A nanobody against a VapC family toxin

The starting design is a 122-residue nanobody that sits on its target mainly through CDR2, with support from CDR1 and CDR3. The target is a VapC family toxin from a type II toxin-antitoxin system of Acidobacteriota, possibly one domain of the protein. All structures and binding changes here are computed, and none has been checked by experiment.

Target sequence: MAAIDTNVLVRLVTRDDAAQAEKADVFVTKHQPVLVTQLSVLELVWVLMSSYGMGKAKVIQVVRALLEMAELDLERPALLEAALETWEGAKADFADCFILETVKAASETPLGAFDATLAKLEGCKRL

Starting nanobody: QVQLQESGGGLVQAGGSLRLSCAASGRTPRFKNMGWFRQAPGKEREFVAAVNLIFDVTYNADSVKGRFTISRDNAKNTVSLQMNSLKPEDTAVYYCAATNTLGFSPDDVDYWGQGTQVTVSS

Numbering is sequential along each chain, not by an antibody scheme. In CDR2, Phe55 lies in a hydrophobic patch formed by target Leu12, Val13, Val62, Ala65, Leu66 and Met69, flanked by the nanobody's Ile54, Asp56, Val57 and Tyr59. Lys32 in CDR1 forms a salt bridge with target Glu71, and Leu102 in CDR3 rests on target Asp25, Val28 and Glu71. Each step mutates the template, meaning the best design so far, and is compared with it. All mutations are in the nanobody.

Step 1 is Asp56Glu + Gly103Trp. Asp56 makes a backbone hydrogen bond with target Lys58, and Gly103 only grazes target Asp25. Computed binding goes down sharply, and the model cannot place the nanobody reliably. Glutamate keeps the charge, so the bulky tryptophan is a natural suspect, but the two changes cannot be separated.

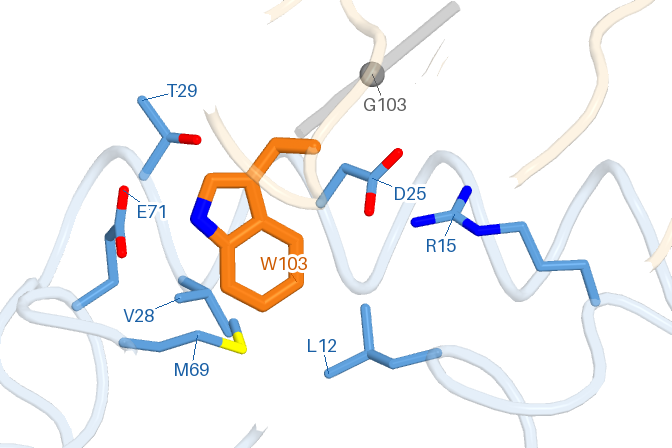
Gly103Trp near target Asp25, Val28 and Thr29, with the old residue gray, the new side chain orange and target residues blue. The close-ups each come from a single predicted structure, whose polar contacts are dashed; some don't hold up in repeat predictions, and the text doesn't count them.

Step 2 tries Asp56Tyr + Tyr59Leu, replacing the aspartate beside target Lys58 and the ring that lies against target Arg15. By the model, this variant is far less likely to bind, and its position is uncertain. It may miss both a negative charge near the lysine and a flat surface for the arginine.

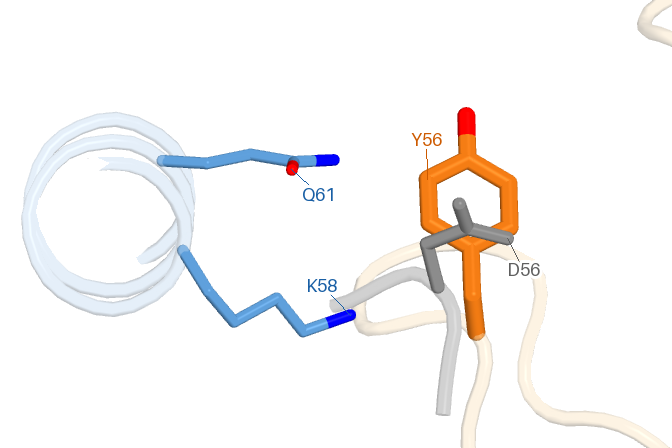
Asp56Tyr with target Lys58 and Gln61.

Step 3 combines Ile54Trp + Phe55Met + Val57Tyr. Ile54 touches target Met69, Phe55 occupies the hydrophobic patch, and Val57 contacts target Thr14. Predicted affinity is much lower, with no dependable binding geometry. A flexible methionine may fill the patch less well than a rigid ring, while the larger neighbors could crowd the loop.

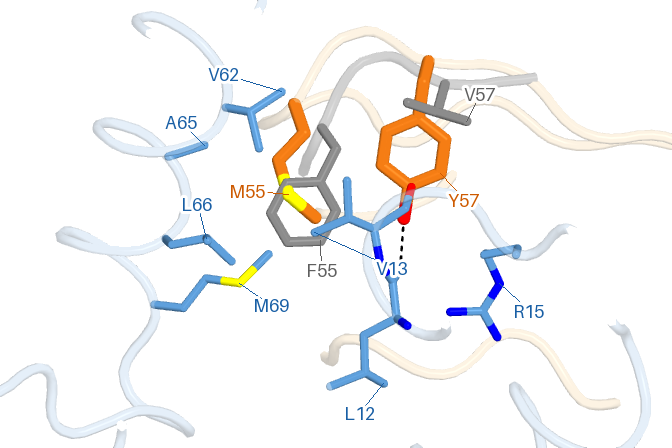
Phe55Met and Val57Tyr with target Leu12, Val13, Arg15, Val62, Ala65, Leu66 and Met69.

Step 4 makes Arg30Tyr + Phe55Trp. Arg30 has no lasting contact with the target, whereas Phe55 sits in the patch and makes a backbone hydrogen bond with target Lys58. Computed binding falls a long way, and no clear arrangement emerges. Tryptophan may be too large for the space, although an indirect effect from position 30 is possible.

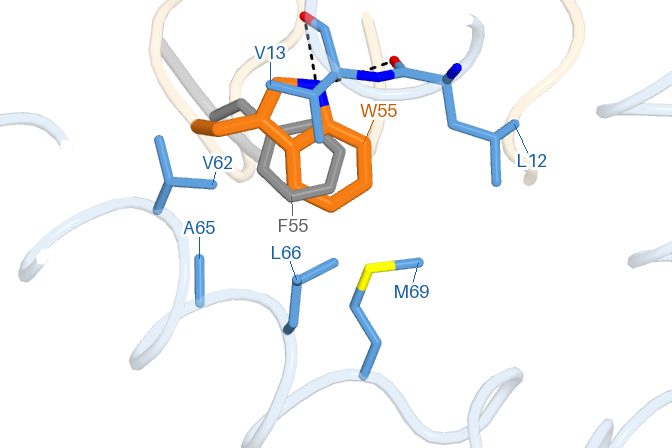
Phe55Trp among target Leu12, Val13, Val62, Ala65, Leu66 and Met69.

In step 5, Phe55Leu + Asp56Asn changes the residue in the patch and its neighbor beside target Lys58. The variant is much less likely to bind, by the model, which finds no settled place for it. Leucine offers less surface than phenylalanine and asparagine lacks the charge, so even these conservative swaps may give up something useful. The starting design is still the template.

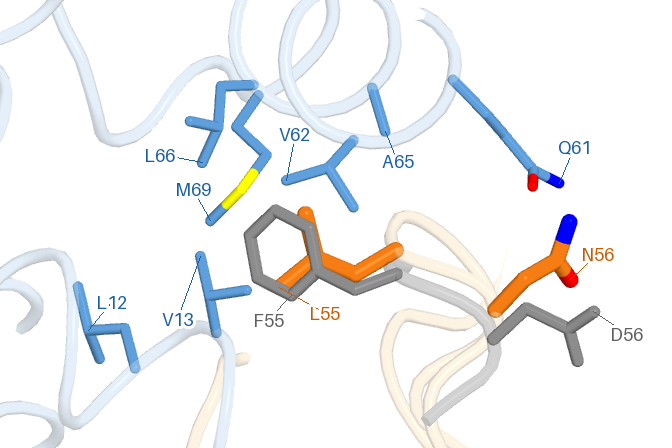
Phe55Leu and Asp56Asn with the target's hydrophobic patch and Gln61.

Step 6 introduces Arg30Gly + Lys32Arg + Ile54Pro. Arg30 makes no consistent contact, Lys32 pairs with target Glu71, and Ile54 leans on target Met69. Predicted affinity is higher, and this variant becomes the template. Gly30 stays out of the interface, Arg32 keeps the salt bridge, and Pro54 just brushes target Gln61 and Ala65. The nanobody's Asn52 gains hydrogen bonds to the backbone of target Leu12 and Val13, while Phe55 gains a backbone hydrogen bond with target Gln61 and loses touch with target Leu12. Proline may stiffen CDR2, and arginine can grip a carboxylate with two nitrogens, but the gain belongs to the three mutations together.

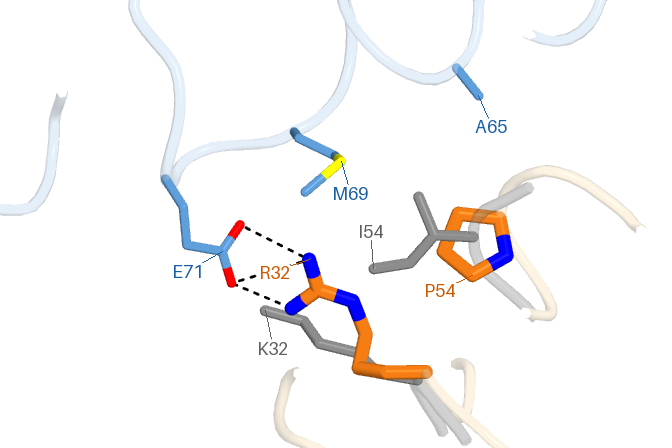
Lys32Arg and Ile54Pro with target Ala65, Met69 and Glu71.

Step 7 tests Arg32Lys + Tyr59Phe. In the template, Arg32 bridges to target Glu71, and Tyr59 both lies against and hydrogen bonds to target Arg15. Computed binding goes down steeply. Lys32 keeps the salt bridge and Phe59 keeps the packing, but the hydrogen bond from position 59 is gone. Asn52 also loses its contacts with target Leu12, Val13 and Arg15, while Leu102 reaches target Met69. The tyrosine hydroxyl may help hold this polar edge together, though the return to lysine could also be responsible.

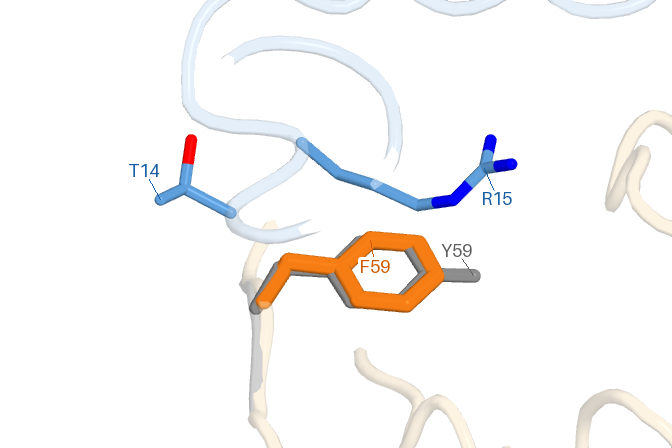
Tyr59Phe with target Thr14 and Arg15.

Step 8 brings together Asp56Ile + Val57Thr + Tyr59Leu. Here Asp56 has a salt bridge and a backbone hydrogen bond with target Lys58, Val57 touches target Val13, and Tyr59 holds target Arg15. By the model, binding becomes far less likely, and the complex is poorly defined. Removing the partners of two positively charged target residues is a plausible cause, which leaves the threonine hard to judge.

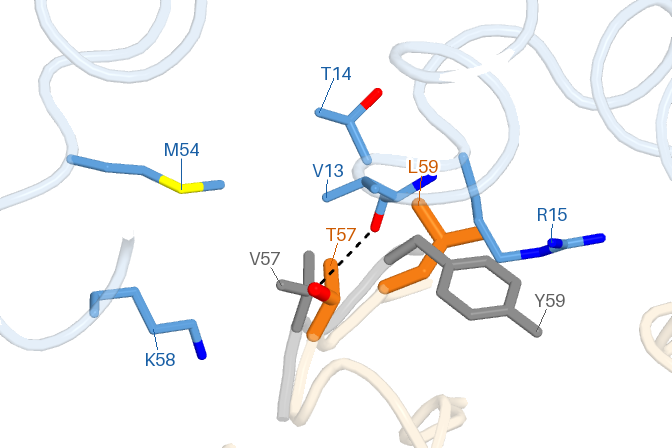
Val57Thr and Tyr59Leu with target Val13, Thr14, Arg15, Met54 and Lys58.

Step 9 is Phe55Val + Leu102Lys. Phe55 fills the patch, and Leu102 contacts target Asp25 and Val28, with a backbone hydrogen bond to target Arg15. Predicted affinity is far lower, and the nanobody has no reliable placement. Valine probably leaves much of the patch empty, and lysine may suit target Val28 poorly despite the acidic residue nearby.

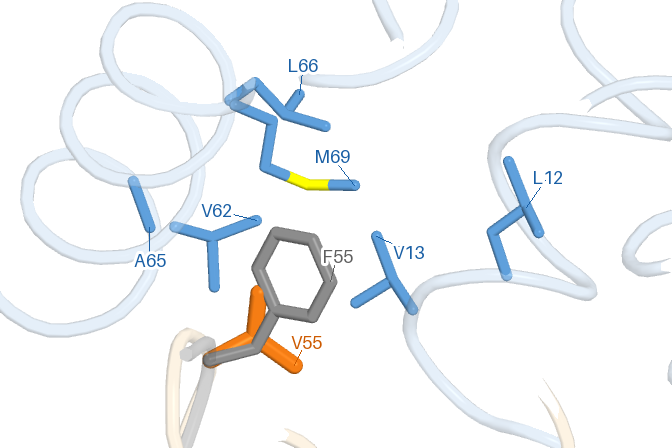
Phe55Val, laid onto the template's pose, with target Leu12, Val13, Val62, Ala65, Leu66 and Met69.

Step 10 applies Met34Leu + Val57Thr + Thr99Pro. Of the old residues, only Val57 touches the target steadily, at Val13. Computed binding drops heavily, and the nanobody shifts position. Thr57 hydrogen bonds to the backbone of target Val13 and Phe55 regains target Leu12, but the hydrogen bonds from Asn52 to target Leu12 and Val13 and from Phe55 to target Gln61 disappear. Leu34 and Pro99 make no regular target contact, so any harm from them is probably indirect, through the shape of the loops.

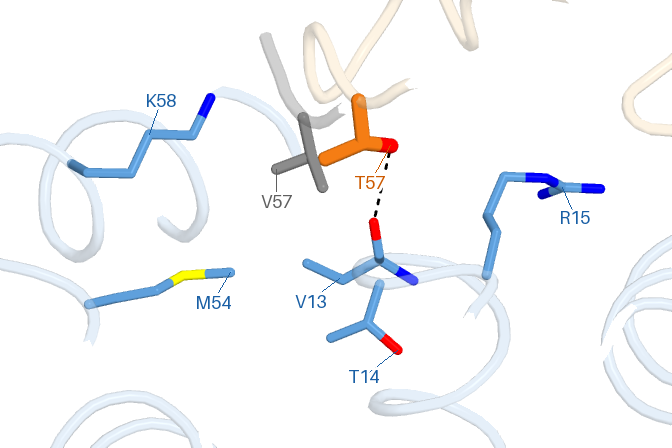
Val57Thr with target Val13, Thr14, Arg15, Met54 and Lys58.

Step 11 pairs Val57Thr + Gly103Thr. Val57 rests on target Val13, and Gly103 lightly touches target Arg15 and Asp25. The variant is more likely to bind, by the model, and takes over as the template. Thr57 hydrogen bonds to the backbone of target Val13 and lies against target Thr14 and Arg15, while Thr103 packs against target Asp25 and Val26. Arg32, Pro54 and Phe55 add packing with target Glu71, Met69 and Leu12, respectively, and Asn52 loses its contacts with target Leu12, Val13 and Arg15. Threonine's hydroxyl and methyl seem to suit these partly polar edges. Since Val57Thr appears here too, the loss in step 10 more likely stems from Met34Leu or Thr99Pro.

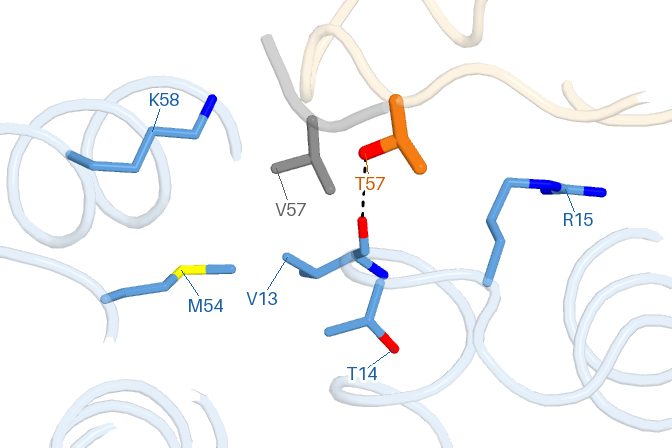
Val57Thr beside target Val13, Thr14, Arg15, Met54 and Lys58.

Step 12, Arg32Lys + Pro54Ile, restores two starting residues. Arg32 packs and forms a salt bridge with target Glu71, and Pro54 touches target Met69. Predicted affinity is much lower. Lys32 retains the salt bridge without the packing, and Ile54 still meets target Met69. Thr57 loses target Arg15, which Asn52 picks up, and Leu102 reaches target Glu71. These small differences hardly explain so large a drop, but it suggests that Arg32, Pro54 or both contribute to the gain in step 6.

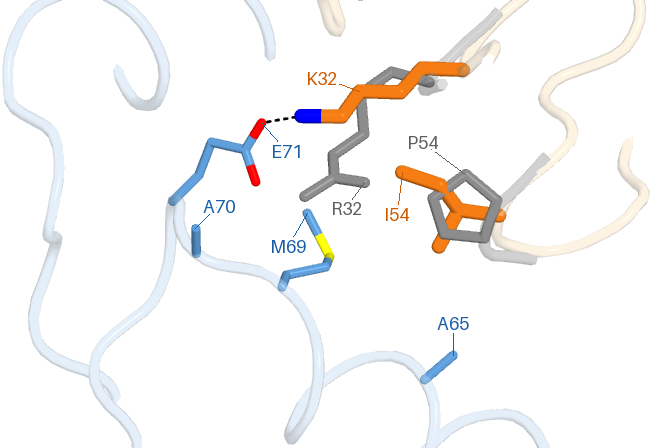
Arg32Lys and Pro54Ile with target Ala65, Met69, Ala70 and Glu71.

Step 13 makes Phe55Leu + Thr57Arg, changing the ring in the patch and the threonine that meets target Val13, Thr14 and Arg15. Computed binding goes down greatly, with no trustworthy model of the complex. Leucine may again underfill the patch, and the new arginine would put a long, positive side chain close to target Arg15.

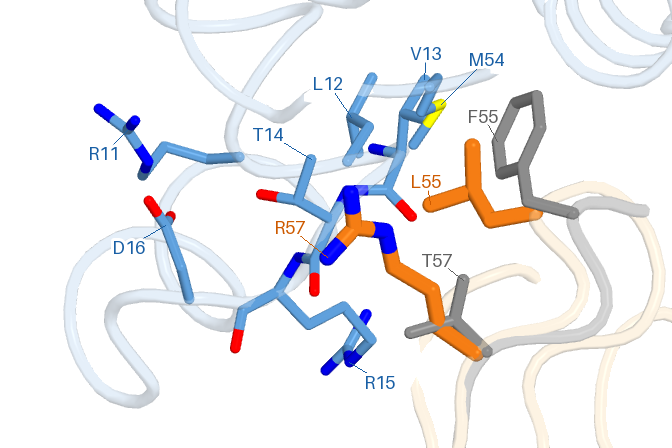
Phe55Leu and Thr57Arg, laid onto the template's pose, with target Arg11 through Asp16 and Met54.

Step 14 alters CDR3 with Leu102His + Thr103Ile. Leu102 lies on target Asp25, Val28 and Met69, and Thr103 on target Asp25 and Val26. By the model, the nanobody is far less likely to bind, and where it would sit is unclear. The swap may reverse a useful pattern, putting a polar ring against target Val28 and Met69 and a purely nonpolar group beside target Asp25.

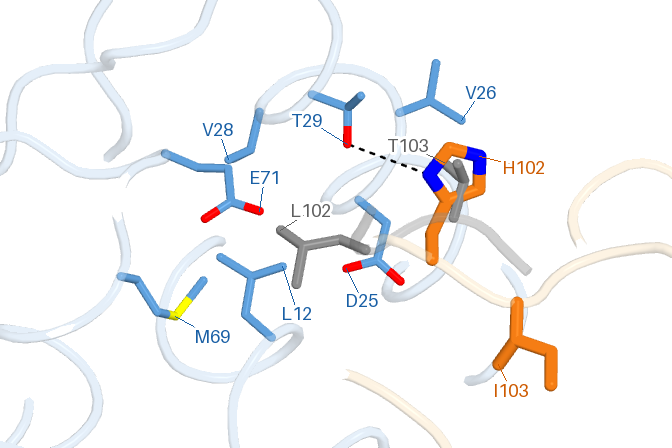
Leu102His and Thr103Ile with nearby target residues, including Asp25, Val26, Val28 and Met69.

Step 15 is Phe31Leu + Thr58Pro, at CDR1 and CDR2 positions with no steady target contact. Predicted affinity is higher, and the variant becomes the template. Neither new residue engages the target, so contacts do not account for the gain. The pair may help the loops hold their binding shape.

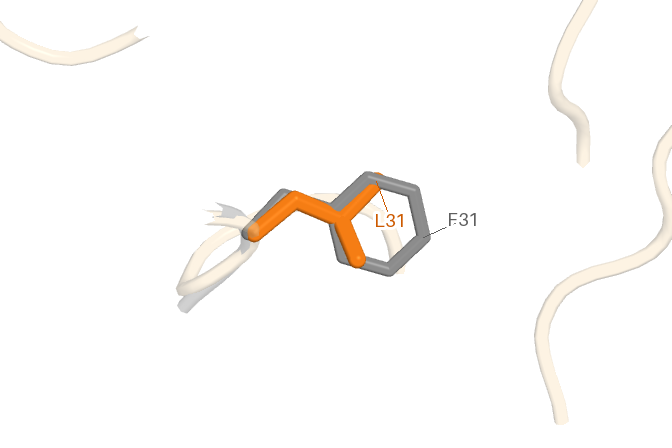
Phe31Leu, with no target residue close enough to be drawn.

This is the best design overall, carrying Arg30Gly + Phe31Leu + Lys32Arg + Ile54Pro + Val57Thr + Thr58Pro + Gly103Thr. By the model, it is far more likely to bind than the starting design, and its interface is predicted with confidence.

Final nanobody: QVQLQESGGGLVQAGGSLRLSCAASGRTPGLRNMGWFRQAPGKEREFVAAVNLPFDTPYNADSVKGRFTISRDNAKNTVSLQMNSLKPEDTAVYYCAATNTLTFSPDDVDYWGQGTQVTVSS

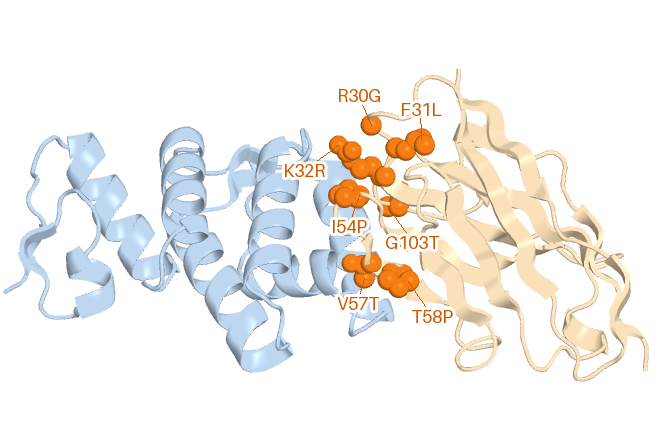
The final complex, with the target pale blue, the nanobody pale orange and the side chains that differ from the start as orange spheres.

For this target, the predictions favor phenylalanine at nanobody position 55, filling the patch of target Leu12, Val13, Val62, Ala65, Leu66 and Met69. Around it they favor Pro54 against target Met69, Asp56 near target Lys58, a small hydrogen-bonding Thr57 at the backbone of target Val13, and Tyr59 against target Arg15. Arg32 supplies the positive partner for target Glu71. In CDR3, the favored pattern is a hydrophobic Leu102 over target Val28 and Met69, then a compact, partly polar Thr103 at target Asp25 and Val26. Gly30, Leu31 and Pro58 accompany predicted gains without steady target contacts.

The predictions argue against resizing Phe55, replacing Asp56 or Tyr59, returning to lysine at 32, putting bulky residues at 54, 57 or 103, making position 102 polar, or combining Met34Leu with Thr99Pro. Every step changes several residues, so each of these preferences is inferred from combinations.